Our target is tRNA 2-thiouridine synthesizing protein E from Paucidesulfovibrio.

Here is its sequence: MATVEFNGKSFEVDEDGFLQSFDGWNPDWVEYVKEQEGIAEITDDHQKVIEFLQDYYKKNGIAPMVRILSKVTGFKLKQIYELFPSGPGKGACKMAGLPKPTGCV

And here is the starting minibinder: NRKLKVERVMFELDFMFINYDMEFFKKSSDKEIIKIIKHFFGLDDEEATEVFKEFFGFDPDYVRDLLNQ

This is the structural model for those sequences.
């Protein structure tokens, strides 16, 4: 367990840099991950993905499958990599404040 | 059954892209991605076309053209 300090706020993260709990998310987390990913600007397209991921997680308790993310947002997988250099999981889900998926590794 | 195989492959791809670093996808052309995934899952051309149509949103004629190159 580690703590990230950014913009006067503290975030509890796991070994891979994901928030321990979605409850710890606020908009400053987006700015922190943006800087870690080397993203120049958070655009409306980024926000569309983040909002979908958060809404889906709030309803279902898990991250959506990539196919669902792509279909609902209208972004093909290559476009998601353009928005989030580390991809839909380590990039987009992390920025959205979702905890690291546990059922996959 | 071919339908079940395609659905299983798409479920596996969903899982892989959300949970793993898929570096080859980021670094590879569409043609290379199609060939890699086809080989990895042991798909024939029809199965690969269906997977790339349904999972990746590719035009099936585009996929067929790339497979024939």
């Amino acid at each position: 367990m580690a703590t990230v300090e950014f913009n006067g706020k503290s975030f509890e993260v796991d070994e891979d840099g994901f928030l321990q709990s979605f409850d710890g998310w606020n908009p400053d987390w987006v700015e922190y991950v943006k800087e870690q990913e080397g993203i120049a600007e958070i655009t409306d397209d980024h926000q569309k993905v983040i909002e979908f991921l958060q809404d889906y997680y709030k309803k279902n308790g898990i991250a959506p499958m990539v196919r669902i993310l792509s279909k609902v947002t209208g972004f093909k997988l290559k476009q998601i990599y353009e928005l989030f250099p580390s991809g839909p999981g380590k990039g987009a889900c992390k920025m959205a404040g979702l905890p690291k998926p546990t059922g996959c590794v | 059954n071919r339908k079940l195989k395609v659905e299983r492959v798409m479920f596996e791809l969903d899982f892989m892209f959300i949970n793993y670093d898929m570096e080859f996808f980021k670094k590879s052309s569409d043609k290379e991605i199609i060939k890699i995934i086809k080989h990895f899952f042991g798909l024939d051309d029809e199965e690969a076309t269906e997977v790339f149509k349904e999972f990746f949103g590719f035009d099936p004629d585009y996929v067929r053209d790339l497979l024939n190159q």

None of these binders has been made or tested, so every structure and outcome is a computed prediction.

## Candidate 1

The starting design is our template, the best design so far, and we begin with F15Y+F56M. Binder F15, in helix 1, rests against target G103 and C104, while F56, in helix 4, meets target L77.

The pair is expected to weaken the complex. No reliable bound structure emerges, so we can't apportion blame, and the template stays.

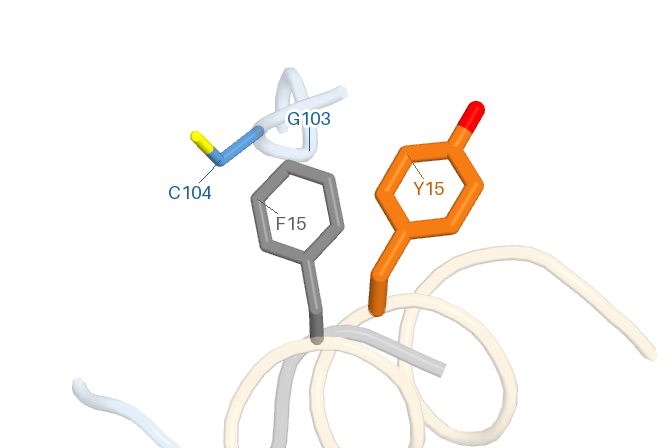
F15Y beside target G103 and C104, with the old side chain gray, the new one orange and target residues blue. Throughout, dashed lines are the polar contacts of just the one model drawn; the discussion ignores those that don't recur across predictions.

## Candidate 2

Next comes F11Y+Y20V. Binder F11, in helix 1, lies against target M65; loop residue Y20 has no consistent partner.

For this pair, predicted binding is far lower. The binder can't be placed with confidence, leaving the cause open.

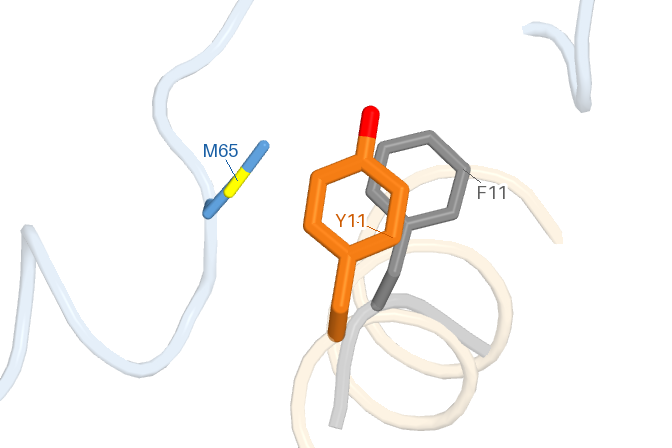
F11Y next to target M65.

## Candidate 3

Now take a single substitution, F55M. This ring in binder helix 4 covers target V66 and R67.

Predicted affinity falls far below the template's. We have no dependable pose, but flexible methionine may be a poor replacement for a flat ring against valine and arginine's hydrocarbon stem.

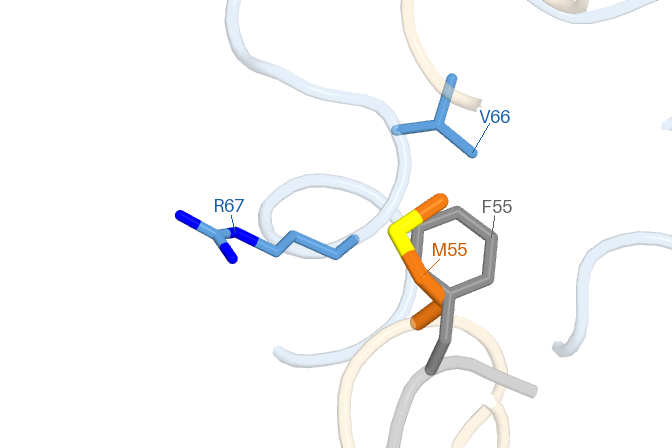
F55M with target V66 and R67.

## Candidate 4

What about F55H, at that same contact with target V66 and R67?

It leaves us a much weaker predicted binder, with no settled pose. Histidine keeps a ring but is smaller and more polar, suggesting that size and hydrophobicity matter too.

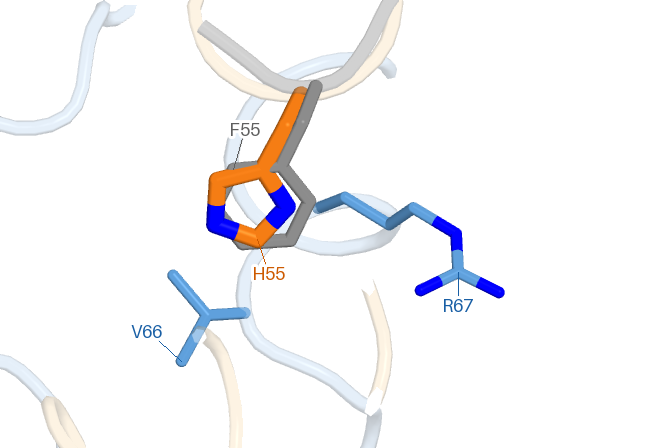
F55H with target V66 and R67.

## Candidate 5

D14Y+F15M changes neighbours in helix 1. Binder D14 touches target M65 and hydrogen-bonds to the backbone of target V66, while F15 meets target G103 and C104.

Our model estimates that binding drops sharply, and it offers no convincing pose. Bulky tyrosine may disrupt the backbone bond, though F15M could contribute.

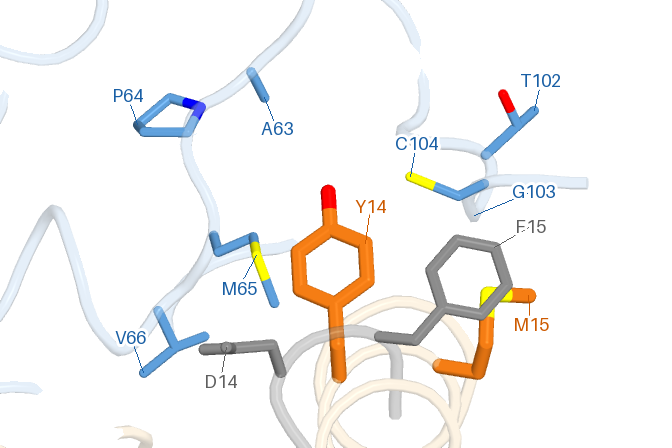
D14Y+F15M near target M65, V66, G103 and C104.

## Candidate 6

Staying in helix 1, consider F11M+N19L. Binder F11 sits on target M65, and N19 just grazes target P101 and C104.

For predicted binding, the combination is detrimental. The bound arrangement is uncertain, so contacts can't tell us why.

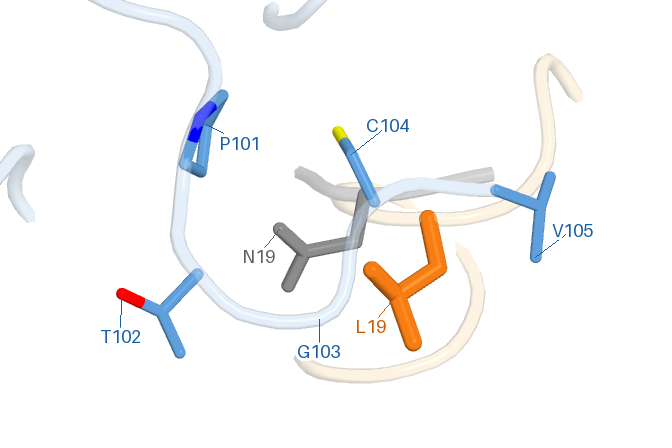
N19L beside the target stretch from P101 to V105.

## Candidate 7

D14Y+Y20V replaces the binder aspartate that engages target M65 and V66, plus the loop tyrosine with no regular contact.

This is expected to weaken the complex greatly. Again there is no trustworthy pose. Losing aspartate's hydrogen bond is a plausible cause, but Y20 might support the binder's own fold.

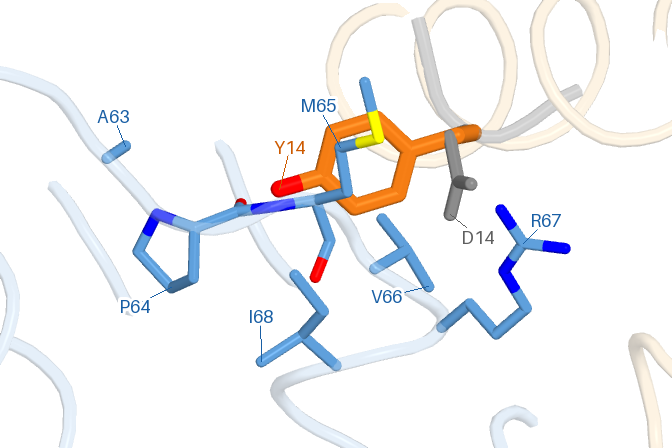
D14Y laid onto the earlier design's pose, near target M65, V66 and R67.

## Candidate 8

In M10K+F15W, both sites belong to helix 1. Binder M10 leans on target R67, and F15 on target G103 and C104.

Computed binding is much lower, with no clear placement. Lysine might repel the arginine, or tryptophan might crowd the target loop; we can't separate the two.

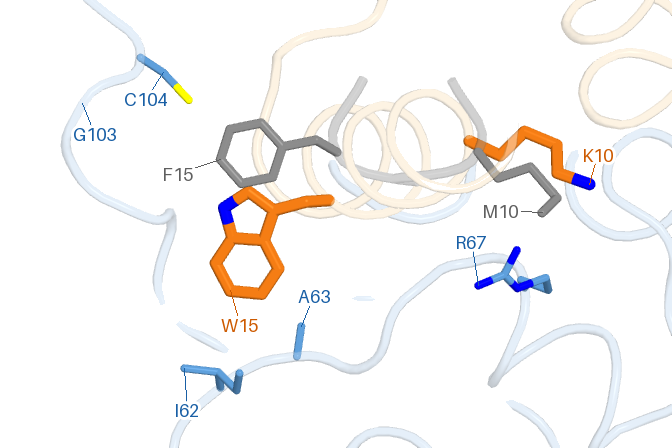
M10K+F15W with target R67, G103 and C104.

## Candidate 9

F58E takes us to the loop after helix 4, where binder F58 makes no lasting contact with the target.

Predicted affinity improves over the template's. E58 forms a salt bridge with target K76, so the likely gain is a complementary charge where the ring offered the target little. This becomes our template.

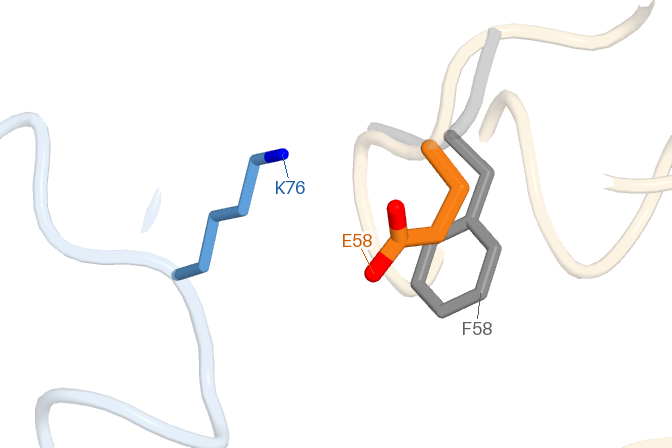
F58E beside target K76.

## Candidate 10

Now consider F25R+E58Q. Binder F25, in helix 2, nestles against target L77, K78 and Y81, and its backbone hydrogen-bonds to K78. Binder E58 pairs with target K76.

The substitutions leave a far weaker binder in the model, with no reliable pose. Arginine brings positive charge toward target lysines while glutamine removes a negative one, and either could hurt.

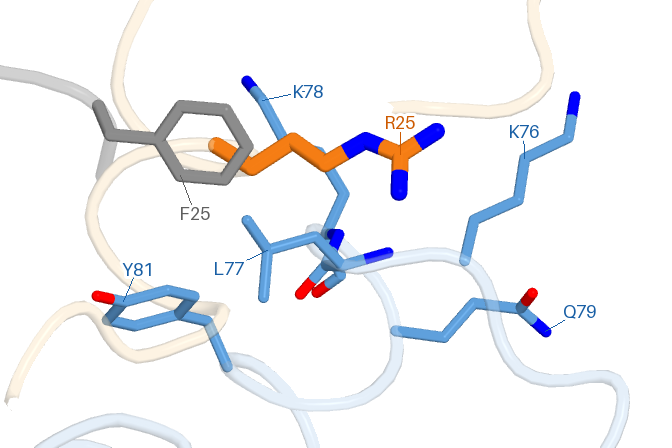
F25R laid onto the earlier design's pose, near target L77, K78 and Y81.

## Candidate 11

M10Q changes only the helix 1 methionine lying along target R67.

Our model estimates that this diminishes binding. Q10 merely brushes the arginine, which suggests that a polar amide covers its stem less well than methionine does.

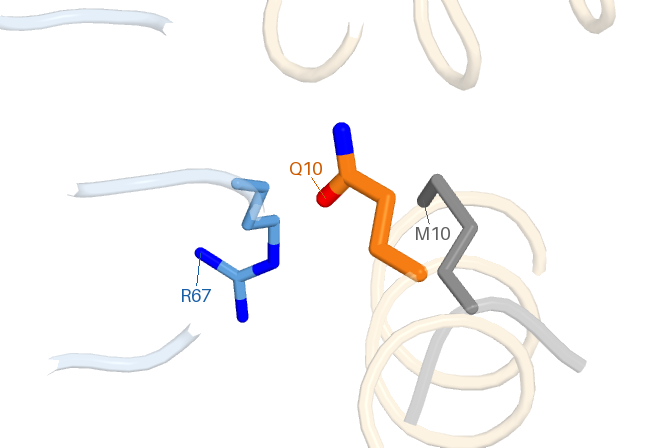
M10Q beside target R67.

## Candidate 12

K26T is in helix 2, where the binder's lysine lies against target Y81 and hydrogen-bonds to the backbone of target P85.

For modelled binding, it is severely detrimental. No pose is dependable, but threonine is probably too short to do both jobs.

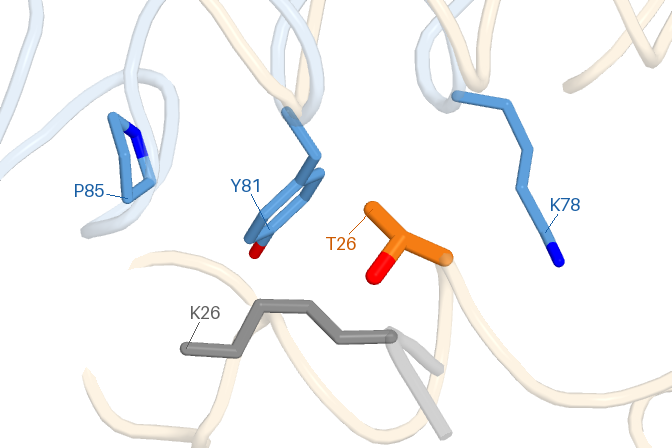
K26T laid onto the earlier design's pose, with target K78, Y81 and P85.

## Candidate 13

Next is F15Y+G57M. In our template, binder F15 contacts target G103, and loop residue G57 only skims target K76.

These substitutions are expected to strengthen the complex. Y15 reaches target G103 and C104, while M57 spreads across target S70, K71, G74 and K76. Binder E54 also gains a salt bridge to target K71. Methionine plausibly fills space that glycine leaves empty, although neither substitution is tested alone. Both join the template.

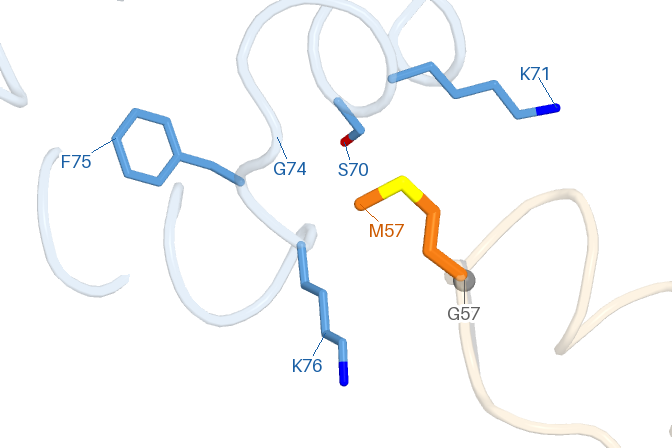
G57M among target S70, K71, G74, F75 and K76.

## Candidate 14

With F11W+D14Y we return to helix 1. Both original binder residues touch target M65, and D14 now hydrogen-bonds to the backbone of target V66 and R67.

Predicted binding is far lower, and the pose is unresolved. Every candidate containing D14Y has fared poorly, which points toward a need for aspartate, but each carries a second substitution.

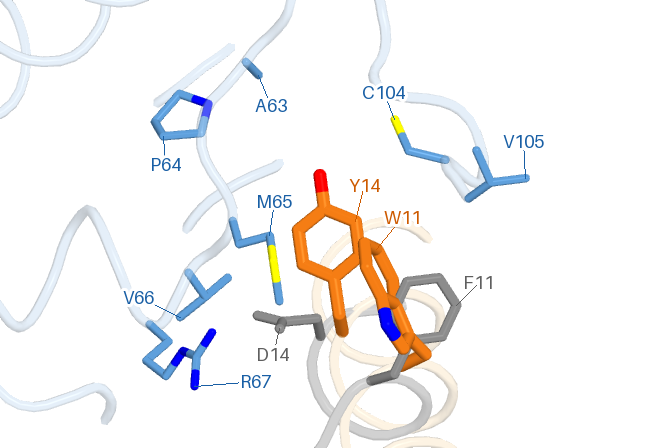
F11W+D14Y near target M65, V66 and R67.

## Candidate 15

F11N+I18M also sits in helix 1. Binder F11 meets target M65, and I18 meets target V66 and P101.

Computed affinity rises above the template's. N11 hydrogen-bonds to target R67. M18 keeps isoleucine's partners and adds target G89 and C93, although binder Y15 loses target C104. The polar bond, methionine's longer reach, or both may explain the gain. We carry both forward.

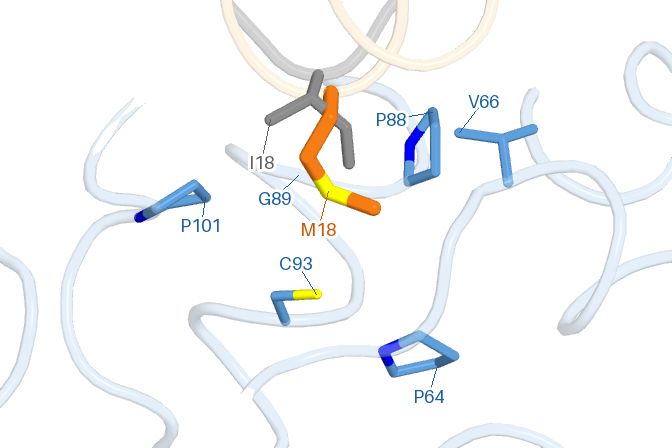
I18M among target V66, G89, C93 and P101.

## Candidate 16

F55M returns on this updated template, where the binder's ring still covers target V66 and R67.

It leaves a weaker predicted binder. Methionine touches the same residues, so the list of partners doesn't explain the loss; perhaps the ring fits them more snugly.

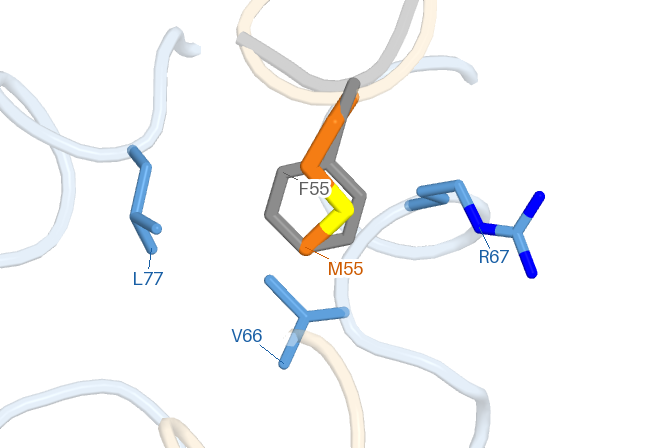
F55M with target V66, R67 and L77.

## Candidate 17

Now take D21G+F55Q. Binder loop residue D21 forms a salt bridge with target K90, and F55 rests on target V66 and R67.

Our model estimates a large loss of binding. G21 gives up the bridge and only grazes target Y81 and S86. Q55 keeps target R67 but loses V66, which binder D14 now presses against, and binder F56 loses target L77. Lost charge pairing and poorer hydrophobic packing may both contribute. The template stays.

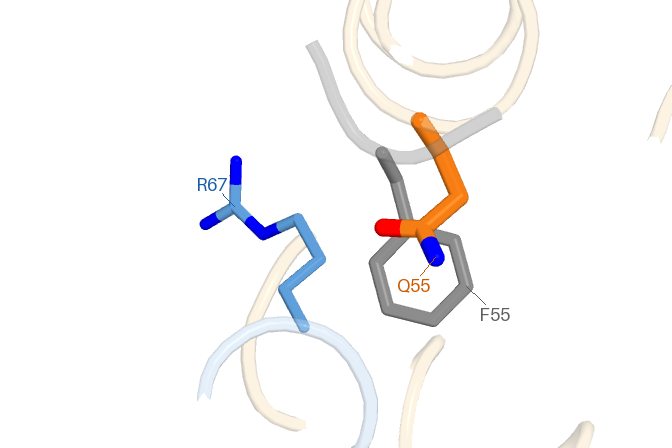
F55Q beside target R67, with the old binder laid onto the new pose.

## What this target wants

The best design is candidate 15, carrying F11N+F15Y+I18M+G57M+F58E, and it is predicted to bind far better than the start.

Here is its sequence: NRKLKVERVMNELDYMFMNYDMEFFKKSSDKEIIKIIKHFFGLDDEEATEVFKEFFMEDPDYVRDLLNQ

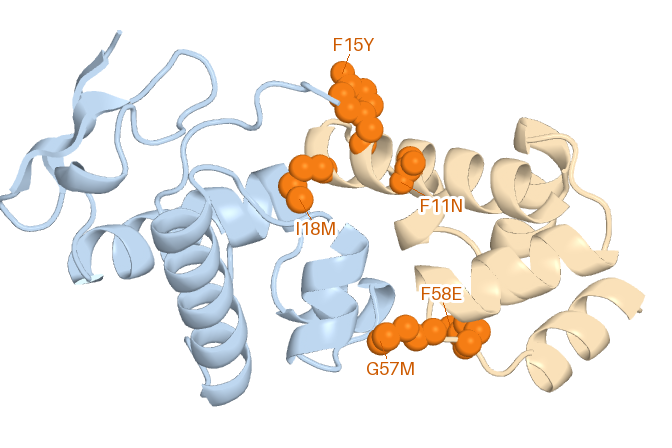
The final complex, with the target pale blue, the binder pale orange and side chains that differ from the start as orange spheres.

So what do the predictions favor? First, hydrophobic coverage: binder F55 over target V66 and R67, binder F17 and F25 against target L77 and Y81, and binder F56 on L77 as well. Flexible methionines at binder positions 18 and 57 extend that coverage, though each arrives with a companion substitution.

Second, they favor surrounding target R67, with binder M10 for packing, N11 for a hydrogen bond, and E7 and D14 for salt bridges. The target's backbone offers partners too, at V66 and R67 for the binder's compact D14, and at P85 for its long K26.

Third, they favor acids opposite lysines: binder E58, D30 and D21 face target K76, K78 and K90, respectively.

As for what to avoid, the single substitutions argue against methionine or histidine at binder position 55, glutamine at 10 and threonine at 26. The paired ones suggest, less firmly, avoiding bulk at 14 and positive charge at 10 or 25.